A binder at this site on 3-deoxy-manno-octulosonate cytidylyltransferase from Hyphomicrobiales faces a mixed chemical problem. Nonpolar side chains from strands, loops and a helix lie beside exposed backbone and charged groups, and covering the former means finding partners for the latter or leaving them access to water.

The target sequence is: MPSLVLIPARLGSTRLPGKPLADIAGAPMIVHVLRRALESGVGPVAVAADSPEIVAAVEREGGTAILTRHDHASGSDRIYEALEKIDPDRLYDRIVNVQGDLPTVDPSIIRQAVELLDDPEVDLGTLGAVIRRPSEITDPNVVKLVGTGEGLRRRALYFTRATAPWGEGELIHHIGLYVWRRAALARFVRLPPSTLEKRERLEQLRALEAGMRIDAALVDDVPLGVDTEHDLERARDILKARPL

The starting design, a 68-residue helical minibinder, is: DLANFLEQVGMDMVKVALKEGKITKKQAKKARKFVRKLMRKNPKASPKKYRKIARKTRRFIEKLIKQN

Modelled complex:
């Protein structure tokens, strides 16, 4: 089944002004994310942009971008607007949300997330990685995926900023990359923020509270997310080392 | 670019129609040739033309479906 990849991007960032356009090895960060998504081979890729500057930068590098409302509250709302504009005939049932700040994301994990929706019972696919760094265990900025299952697949039962589950065993670092069943995304964006979503400040809890099934694939490493100048320098080092 | 994106969308329309049994393998080959030819005729596809180009591909596939 074909998938559509939408990469939400907004120009405003308090920590890194103009973040999607920050240069990494001669191209804007958003273009690196676009290239990684294209390399996954899961389907066509477009950037859902909040501003003409991002659209222009993407188009200059040969990519596709859709201008969306500046004032969306979330990337989920932004990609849904883009989806309605670009696929009005509803050709695509699997909608991949790849965050615009993952310039080194491994294309294979995008494929692993998409494969979760081969099960028709799954509404939303996501990713996780077993926590190996002790500092992540108690870090409230590291979201823990509480899930059931065996091997490299889990059904998510909860997400929390607390240390969870209790007891001996692995903790899973949630990776905020998503593959939506189209109908689930359509429903999700019409739902108001939910009780636990507001408490935890975790948007995906709205989906769980609405009774949607979320599965996760376990991957080896958490992708580098670029939020600070330090992260940007790390991304530059990684991408300079890539062969031409 | 938008032309490559539209080509991929057109090829996906063919894949879906074939998988759903609405067109034959021979008709799918014909439809893929139509998509490639349409994109060659529109090398500088614009957002304004996006919906028009996508509609042409959909209508071509609908014609093939009606032949069955």
């Amino acid at each position: 089944m074909p998938s559509l990849v939408l990469i939400p991007a907004r120009l405003g960032s308090t920590r890194l002004p103009g973040k999607p356009l920050a240069d990494i090895a001669g191209a804007p960060m958003i273009v690196h994310v676009l290239r990684r998504a294209l390399e996954s081979g899961v389907g066509p890729v477009a950037v859902a942009a909040d501003s003409p500057e991002i659209v222009a930068a993407v188009e200059r590098e040969g990519g596709t971008a859709i201008l969306t409302r500046h004032d969306h509250a979330s990337g989920s709302d932004r990609i849904y607007e883009a989806l309605e504009k670009i696929d009005p005939d509803r050709l695509y049932d699997r909608i991949v949300n790849v965050q615009g700040d993952l310039p080194t994301v491994d294309p294979s994990i995008i494929r692993q997330a998409v494969e979760l929706l081969d099960d028709p019972e799954v509404d939303l696919g996501t990713l996780g990685a077993v926590i190996r760094r002790p500092s992540e265990i108690t870090d409230p900025n590291v979201v823990k995926l509480v899930g059931t299952g065996e091997g490299l697949r889990r059904r998510a039962l909860y997400f929390t900023r607390a240390t969870a589950p209790w007891g001996e065993g692995e903790l899973i670092h949630h990776i905020g990359l998503y593959v939506w069943r189209r109908a689930a995304l359509a429903r999700f964006v019409r739902l108001p923020p939910s009780t636990l979503e507001k408490r935890e400040r975790l948007e995906q809890l709205r989906a769980l509270e609405a009774g949607m099934r979320i599965d996760a694939a376990l991957v080896d490493d958490v992708p580098l997310g670029v939020d600070t100048e330090h992260d940007l320098e790390r991304a530059r080092d990684i991408l300079k080392a890539r062969p031409l | 670019d938008l032309a490559n994106f539209l080509e991929q969308v057109g090829m996906d329309m063919v894949k879906v129609a074939l998988k759903e049994g609405k067109i034959t393998k021979k008709q799918a080959k014909k439809a893929r040739k139509f998509v490639r030819k349409l994109m060659r005729k529109n090398p500088k596809a614009s957002p304004k033309k996006y919906r028009k180009i996508a509609r042409k591909t959909r209508r071509f596939i609908e014609k093939l479906i009606k032949q069955n």

However plausible, all structures and binding effects here are computed predictions, not measurements. Each step makes one mutation in the incumbent, the best design so far.

## Step 1: D12V

Set against the incumbent, D12V is predicted to bind far worse. D12, on the binder's first helix, rests against target P2 and Y92 and hydrogen-bonds to Y92. Valine cannot make that bond, which may be why the variant has no reliably modelled placement.

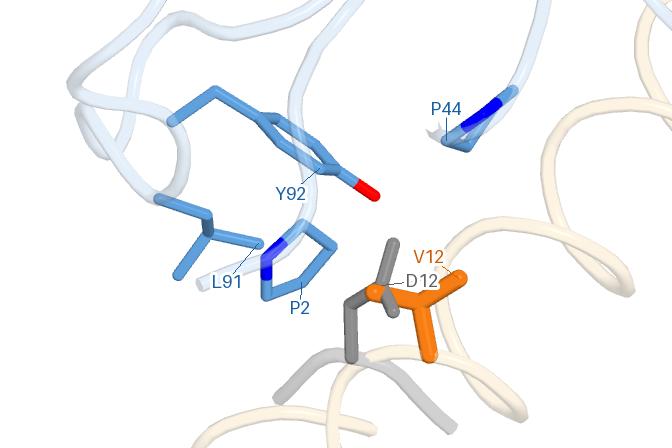
D12V, with the old side chain gray, the new one orange, and target P2, P44, L91 and Y92 blue. These views use one predicted model apiece and draw its polar contacts as dashes; only those that persist from model to model count as bonds in the text.

## Step 2: E7Y

E7Y is expected to leave the binder about as potent as the incumbent. Neither glutamate nor tyrosine makes a lasting target contact from this first-helix position, so the exchange probably goes unfelt at the interface. E7 stays.

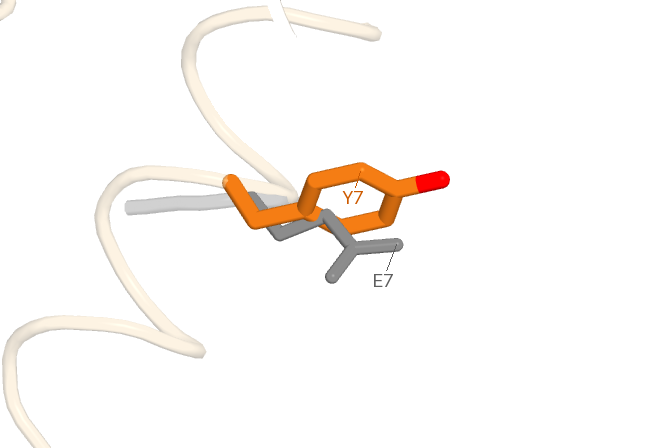
E7Y, with no target residue near enough to draw.

## Step 3: R58Y

With R58Y installed, the design is predicted to be a far inferior binder. R58, on the third helix, forms a salt bridge with target D89. Tyrosine offers that carboxylate no positive charge, a likely reason why the variant cannot be placed with confidence.

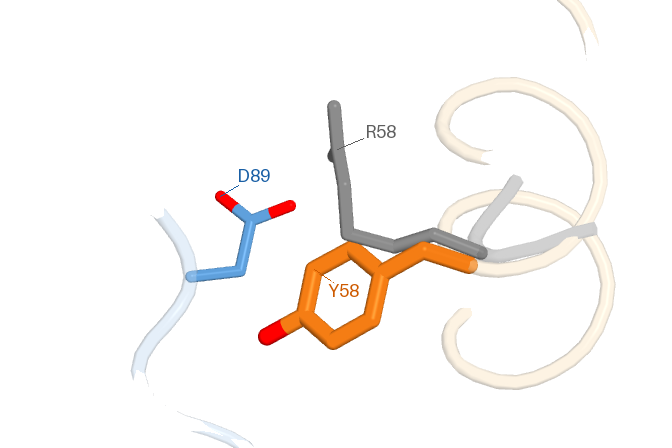
R58Y beside target D89.

## Step 4: V9L

Here V9L sharply lowers predicted binding. Valine on the first helix lies against target Y92, and so does leucine. The contacts do not explain the loss, though the longer side chain may fit the space poorly.

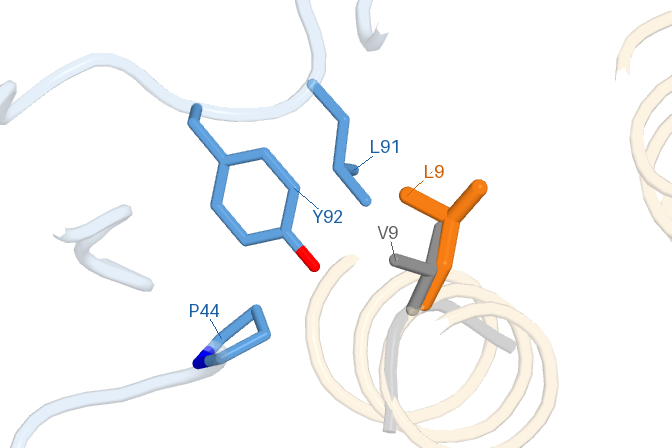
V9L with target P44, L91 and Y92.

## Step 5: D1S

The computed verdict on D1S is improved binding, and the variant becomes the incumbent. The binder's N-terminal aspartate leans on target G62, shares a backbone-to-backbone hydrogen bond with it, and makes a backbone hydrogen bond to target T64. Serine keeps only the bond to G62 in this model. No added contact accounts for the gain; perhaps a small, neutral side chain is easier to seat beside this loop than a carboxylate.

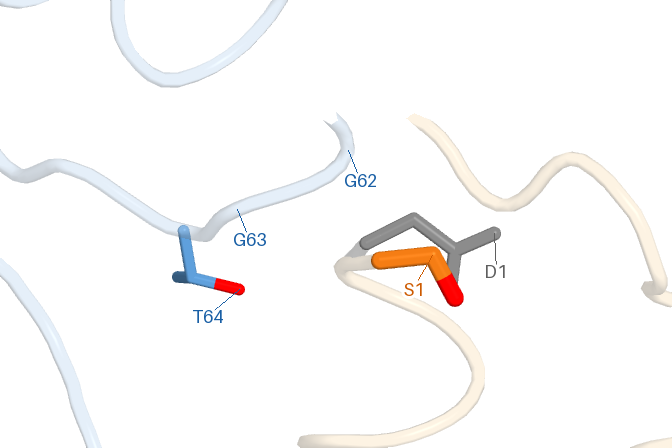
D1S with target G62, G63 and T64.

## Step 6: F5V

With F5V in place, the modelled binder falls far short of the incumbent. F5 reaches from the first helix across a largely nonpolar patch formed by target L4, P44, V45, T64 and I86. Valine reaches only T64 and I86. Binder S1 gains a backbone hydrogen bond with target G63 and binder R51 meets target P88, but these apparently cannot replace the ring's coverage.

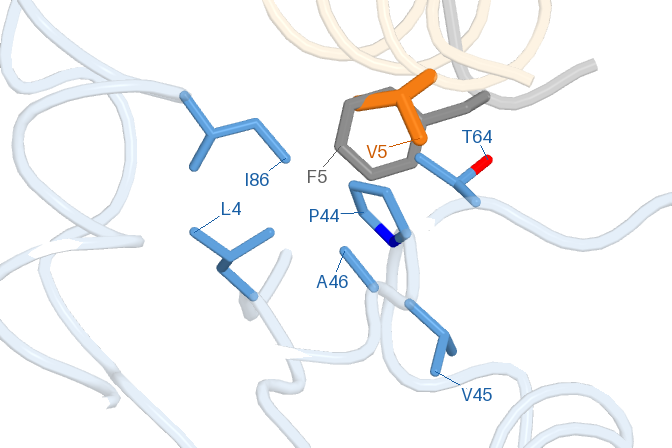
F5V with target L4, P44, V45, A46, T64 and I86.

## Step 7: Q8Y

Compared with the incumbent, Q8Y greatly underperforms in predicted binding. Q8, on the first helix, lies along the target loop at G43 and P44. The tyrosine variant finds no dependable binding arrangement, suggesting that a bulky, rigid ring is a poor fit so near this loop.

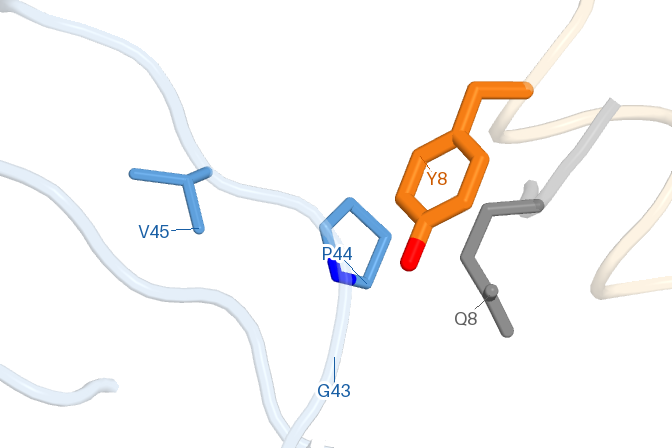
Q8Y with target G43, P44 and V45.

## Step 8: P47L

P47L may leave the binder about as potent as the incumbent, by prediction. Proline on the third helix has no persistent target contact, whereas leucine grazes target I86, and binder F5 also picks up target A46. These additions seem too marginal to matter, and P47 stays.

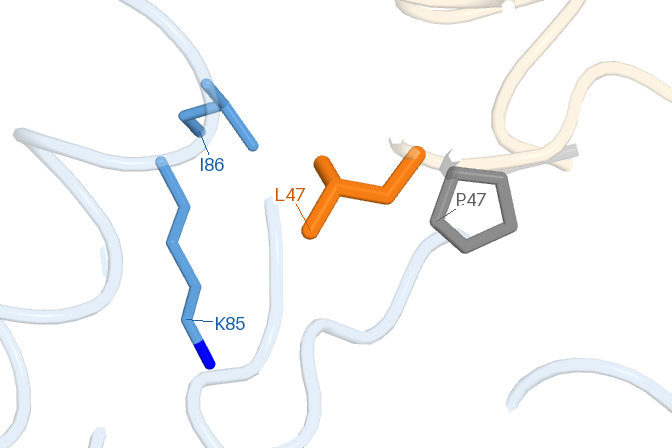
P47L near target K85 and I86, with the old binder laid onto the new pose.

## Step 9: K66A

With K66A installed, the design is expected to be a roughly equivalent binder. Neither residue engages the target steadily from this position late in the third helix, so the lysine's charge seems dispensable for recognition. The mutation is not carried forward.

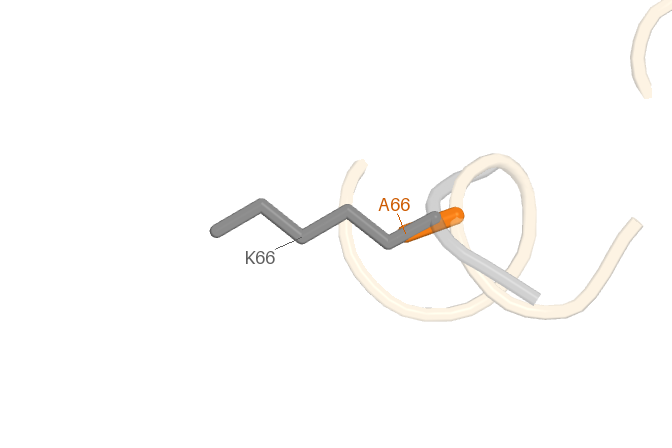
K66A, with no target residue within drawing range.

## Step 10: F5Y

Here F5Y greatly lowers computed binding. The ring still meets target L4, P44, T64 and I86, but loses V45. The added hydroxyl may displace the ring or be costly to bury among nonpolar groups. Together with F5V, this suggests a patch that selects for both the size and the nonpolar character of phenylalanine.

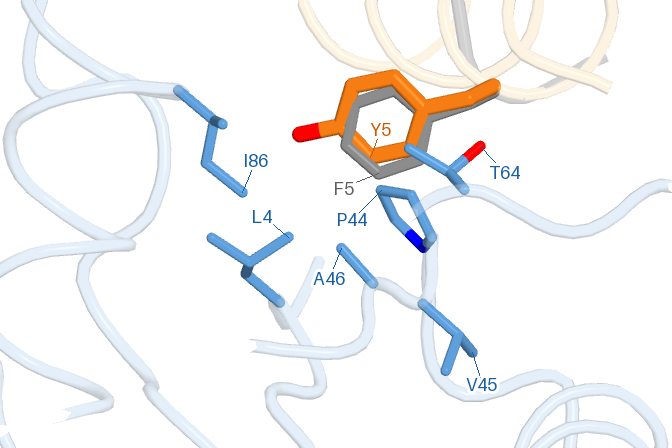
F5Y with target L4, P44, V45, A46, T64 and I86.

## Step 11: L6W

The predicted verdict on L6W is greatly improved binding, and it joins D1S in the incumbent. Leucine at this first-helix position has no steady hold on the target, while tryptophan reaches target I86, which binder F5 also touches. The broad indole plausibly extends the nonpolar core of the interface.

Other contacts shift too. Binder D12 and M13 gain target M1, and binder R51 gains target P88. Binder V16 leaves target P2 and L91, and binder Y50 loses its hydrogen bond to the target's I86 backbone. The benefit may therefore reflect this resettling as well as the indole's own contact.

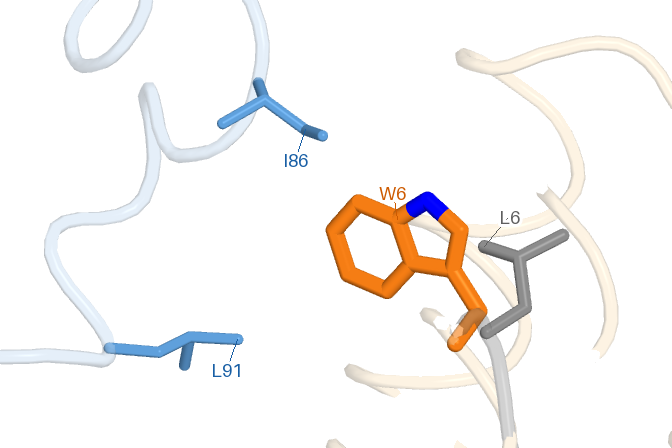
L6W with target I86 and L91.

## Step 12: D12E

With D12E in place, the modelled binder appears to underperform the incumbent. Aspartate touches target M1 and P2 and hydrogen-bonds to Y92, but glutamate merely brushes target G43. Binder Q8 gains a hydrogen bond to the G43 backbone and binder V9 meets target P44, while binder M13 and V16 lose target M1. Charge alone seems insufficient: the extra methylene probably carries the carboxylate out of position.

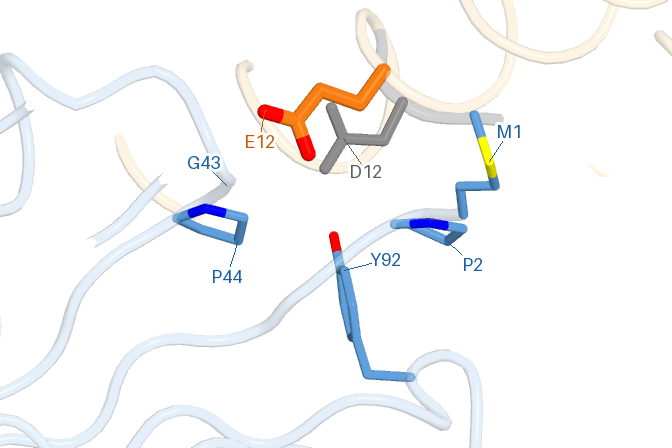
D12E with target M1, P2, G43, P44 and Y92.

## Step 13: D12I

D12I stands far below the incumbent in predicted binding. Isoleucine cannot replace the aspartate's hydrogen bond to target Y92, and no trustworthy complex emerges. As with valine, a branched hydrocarbon seems a poor substitute for a well-placed polar group.

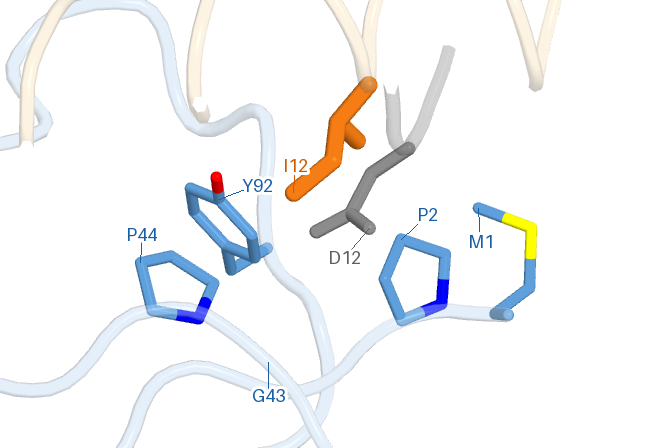
D12I with target M1, P2, G43, P44 and Y92.

## Step 14: S1Q

S1Q is predicted to render the binder about as potent as the incumbent, so S1 stays. Both residues make backbone hydrogen bonds to target G62 and T64 in these models, which may explain why either neutral side chain serves. Elsewhere, binder V16 gains target P2 and binder R55 touches target D89, while binder D12 and M13 lose target M1.

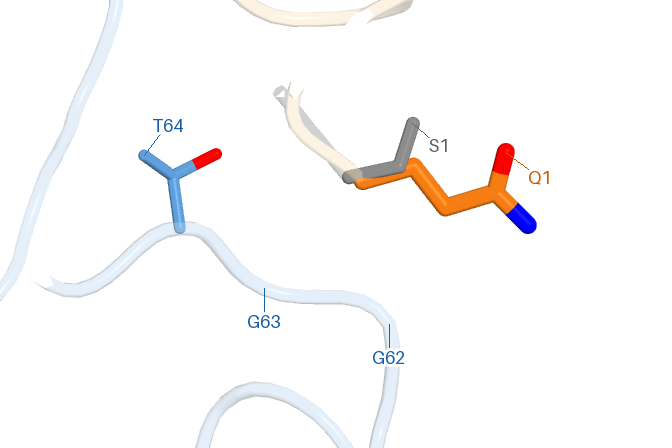
S1Q with target G62, G63 and T64.

## Step 15: V9L

With V9L installed, now alongside S1 and W6, the design is predicted to be a far inferior binder. Leucine retains target Y92 and adds target L91, but binder D12 and M13 part from target M1. The larger side chain may push the helix out of its seat, so gaining a neighbour need not mean a better fit.

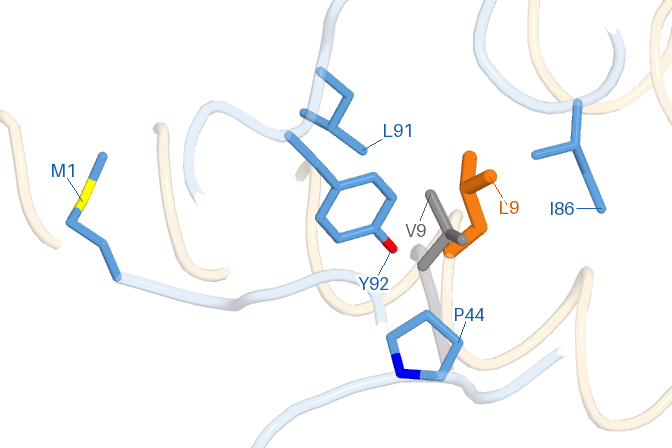
V9L with target M1, P44, I86, L91 and Y92.

## Step 16: Q8N

Here Q8N lowers predicted binding. Asparagine, like glutamine, lies against target P44, but the surroundings rearrange. Binder S1 and K15 gain hydrogen bonds to the target backbone at G63 and G41 respectively, and binder V9 meets P44. Binder D12 loses target M1 and P2, and binder M13 also loses M1. The shorter amide may let the helix shift away from the target's N-terminus.

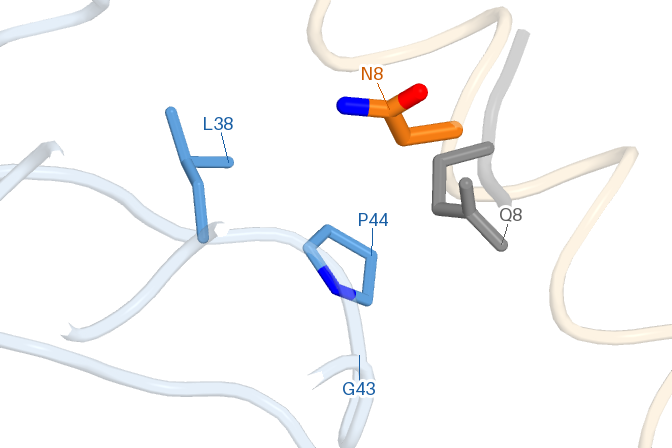
Q8N with target L38, G43 and P44.

## What the site favors

The best design carries D1S and L6W and is predicted to bind far better than the start, with a confidently modelled interface.

Its sequence is: SLANFWEQVGMDMVKVALKEGKITKKQAKKARKFVRKLMRKNPKASPKKYRKIARKTRRFIEKLIKQN

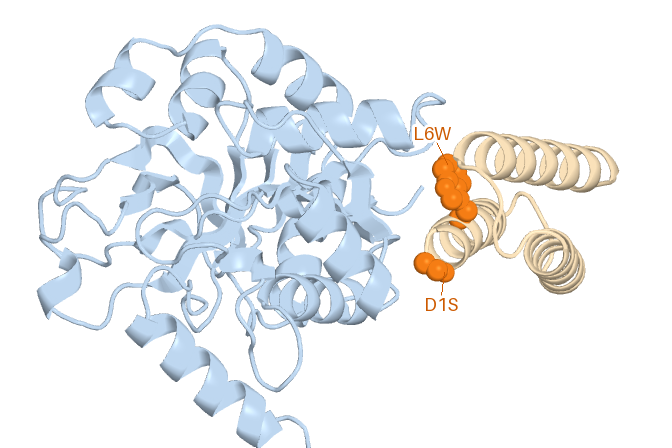
The final complex, with the target pale blue, the binder pale orange, and the side chains changed by D1S and L6W as orange spheres.

The predictions favor an interface carried by the binder's first helix. Phenylalanine at position 5 covers the target's nonpolar patch around L4, P44 and I86, and tryptophan at 6 adds to the cover on I86. Glutamine at 8 fits against target P44, compact valine at 9 against target Y92, and aspartate at 12 supplies the hydrogen bond to Y92. Binder M13 and V16, which are not varied, lie against target M1.

At the edges, the predictions favor a neutral polar residue at binder position 1 and an arginine facing target D89, a role filled by R58 in the starting model and R55 in the final one. The mutations tried at binder positions 7, 47 and 66 make little difference. The predictions disfavor valine or tyrosine at 5, tyrosine or asparagine at 8, leucine at 9, a longer or nonpolar side chain at 12, and tyrosine at 58.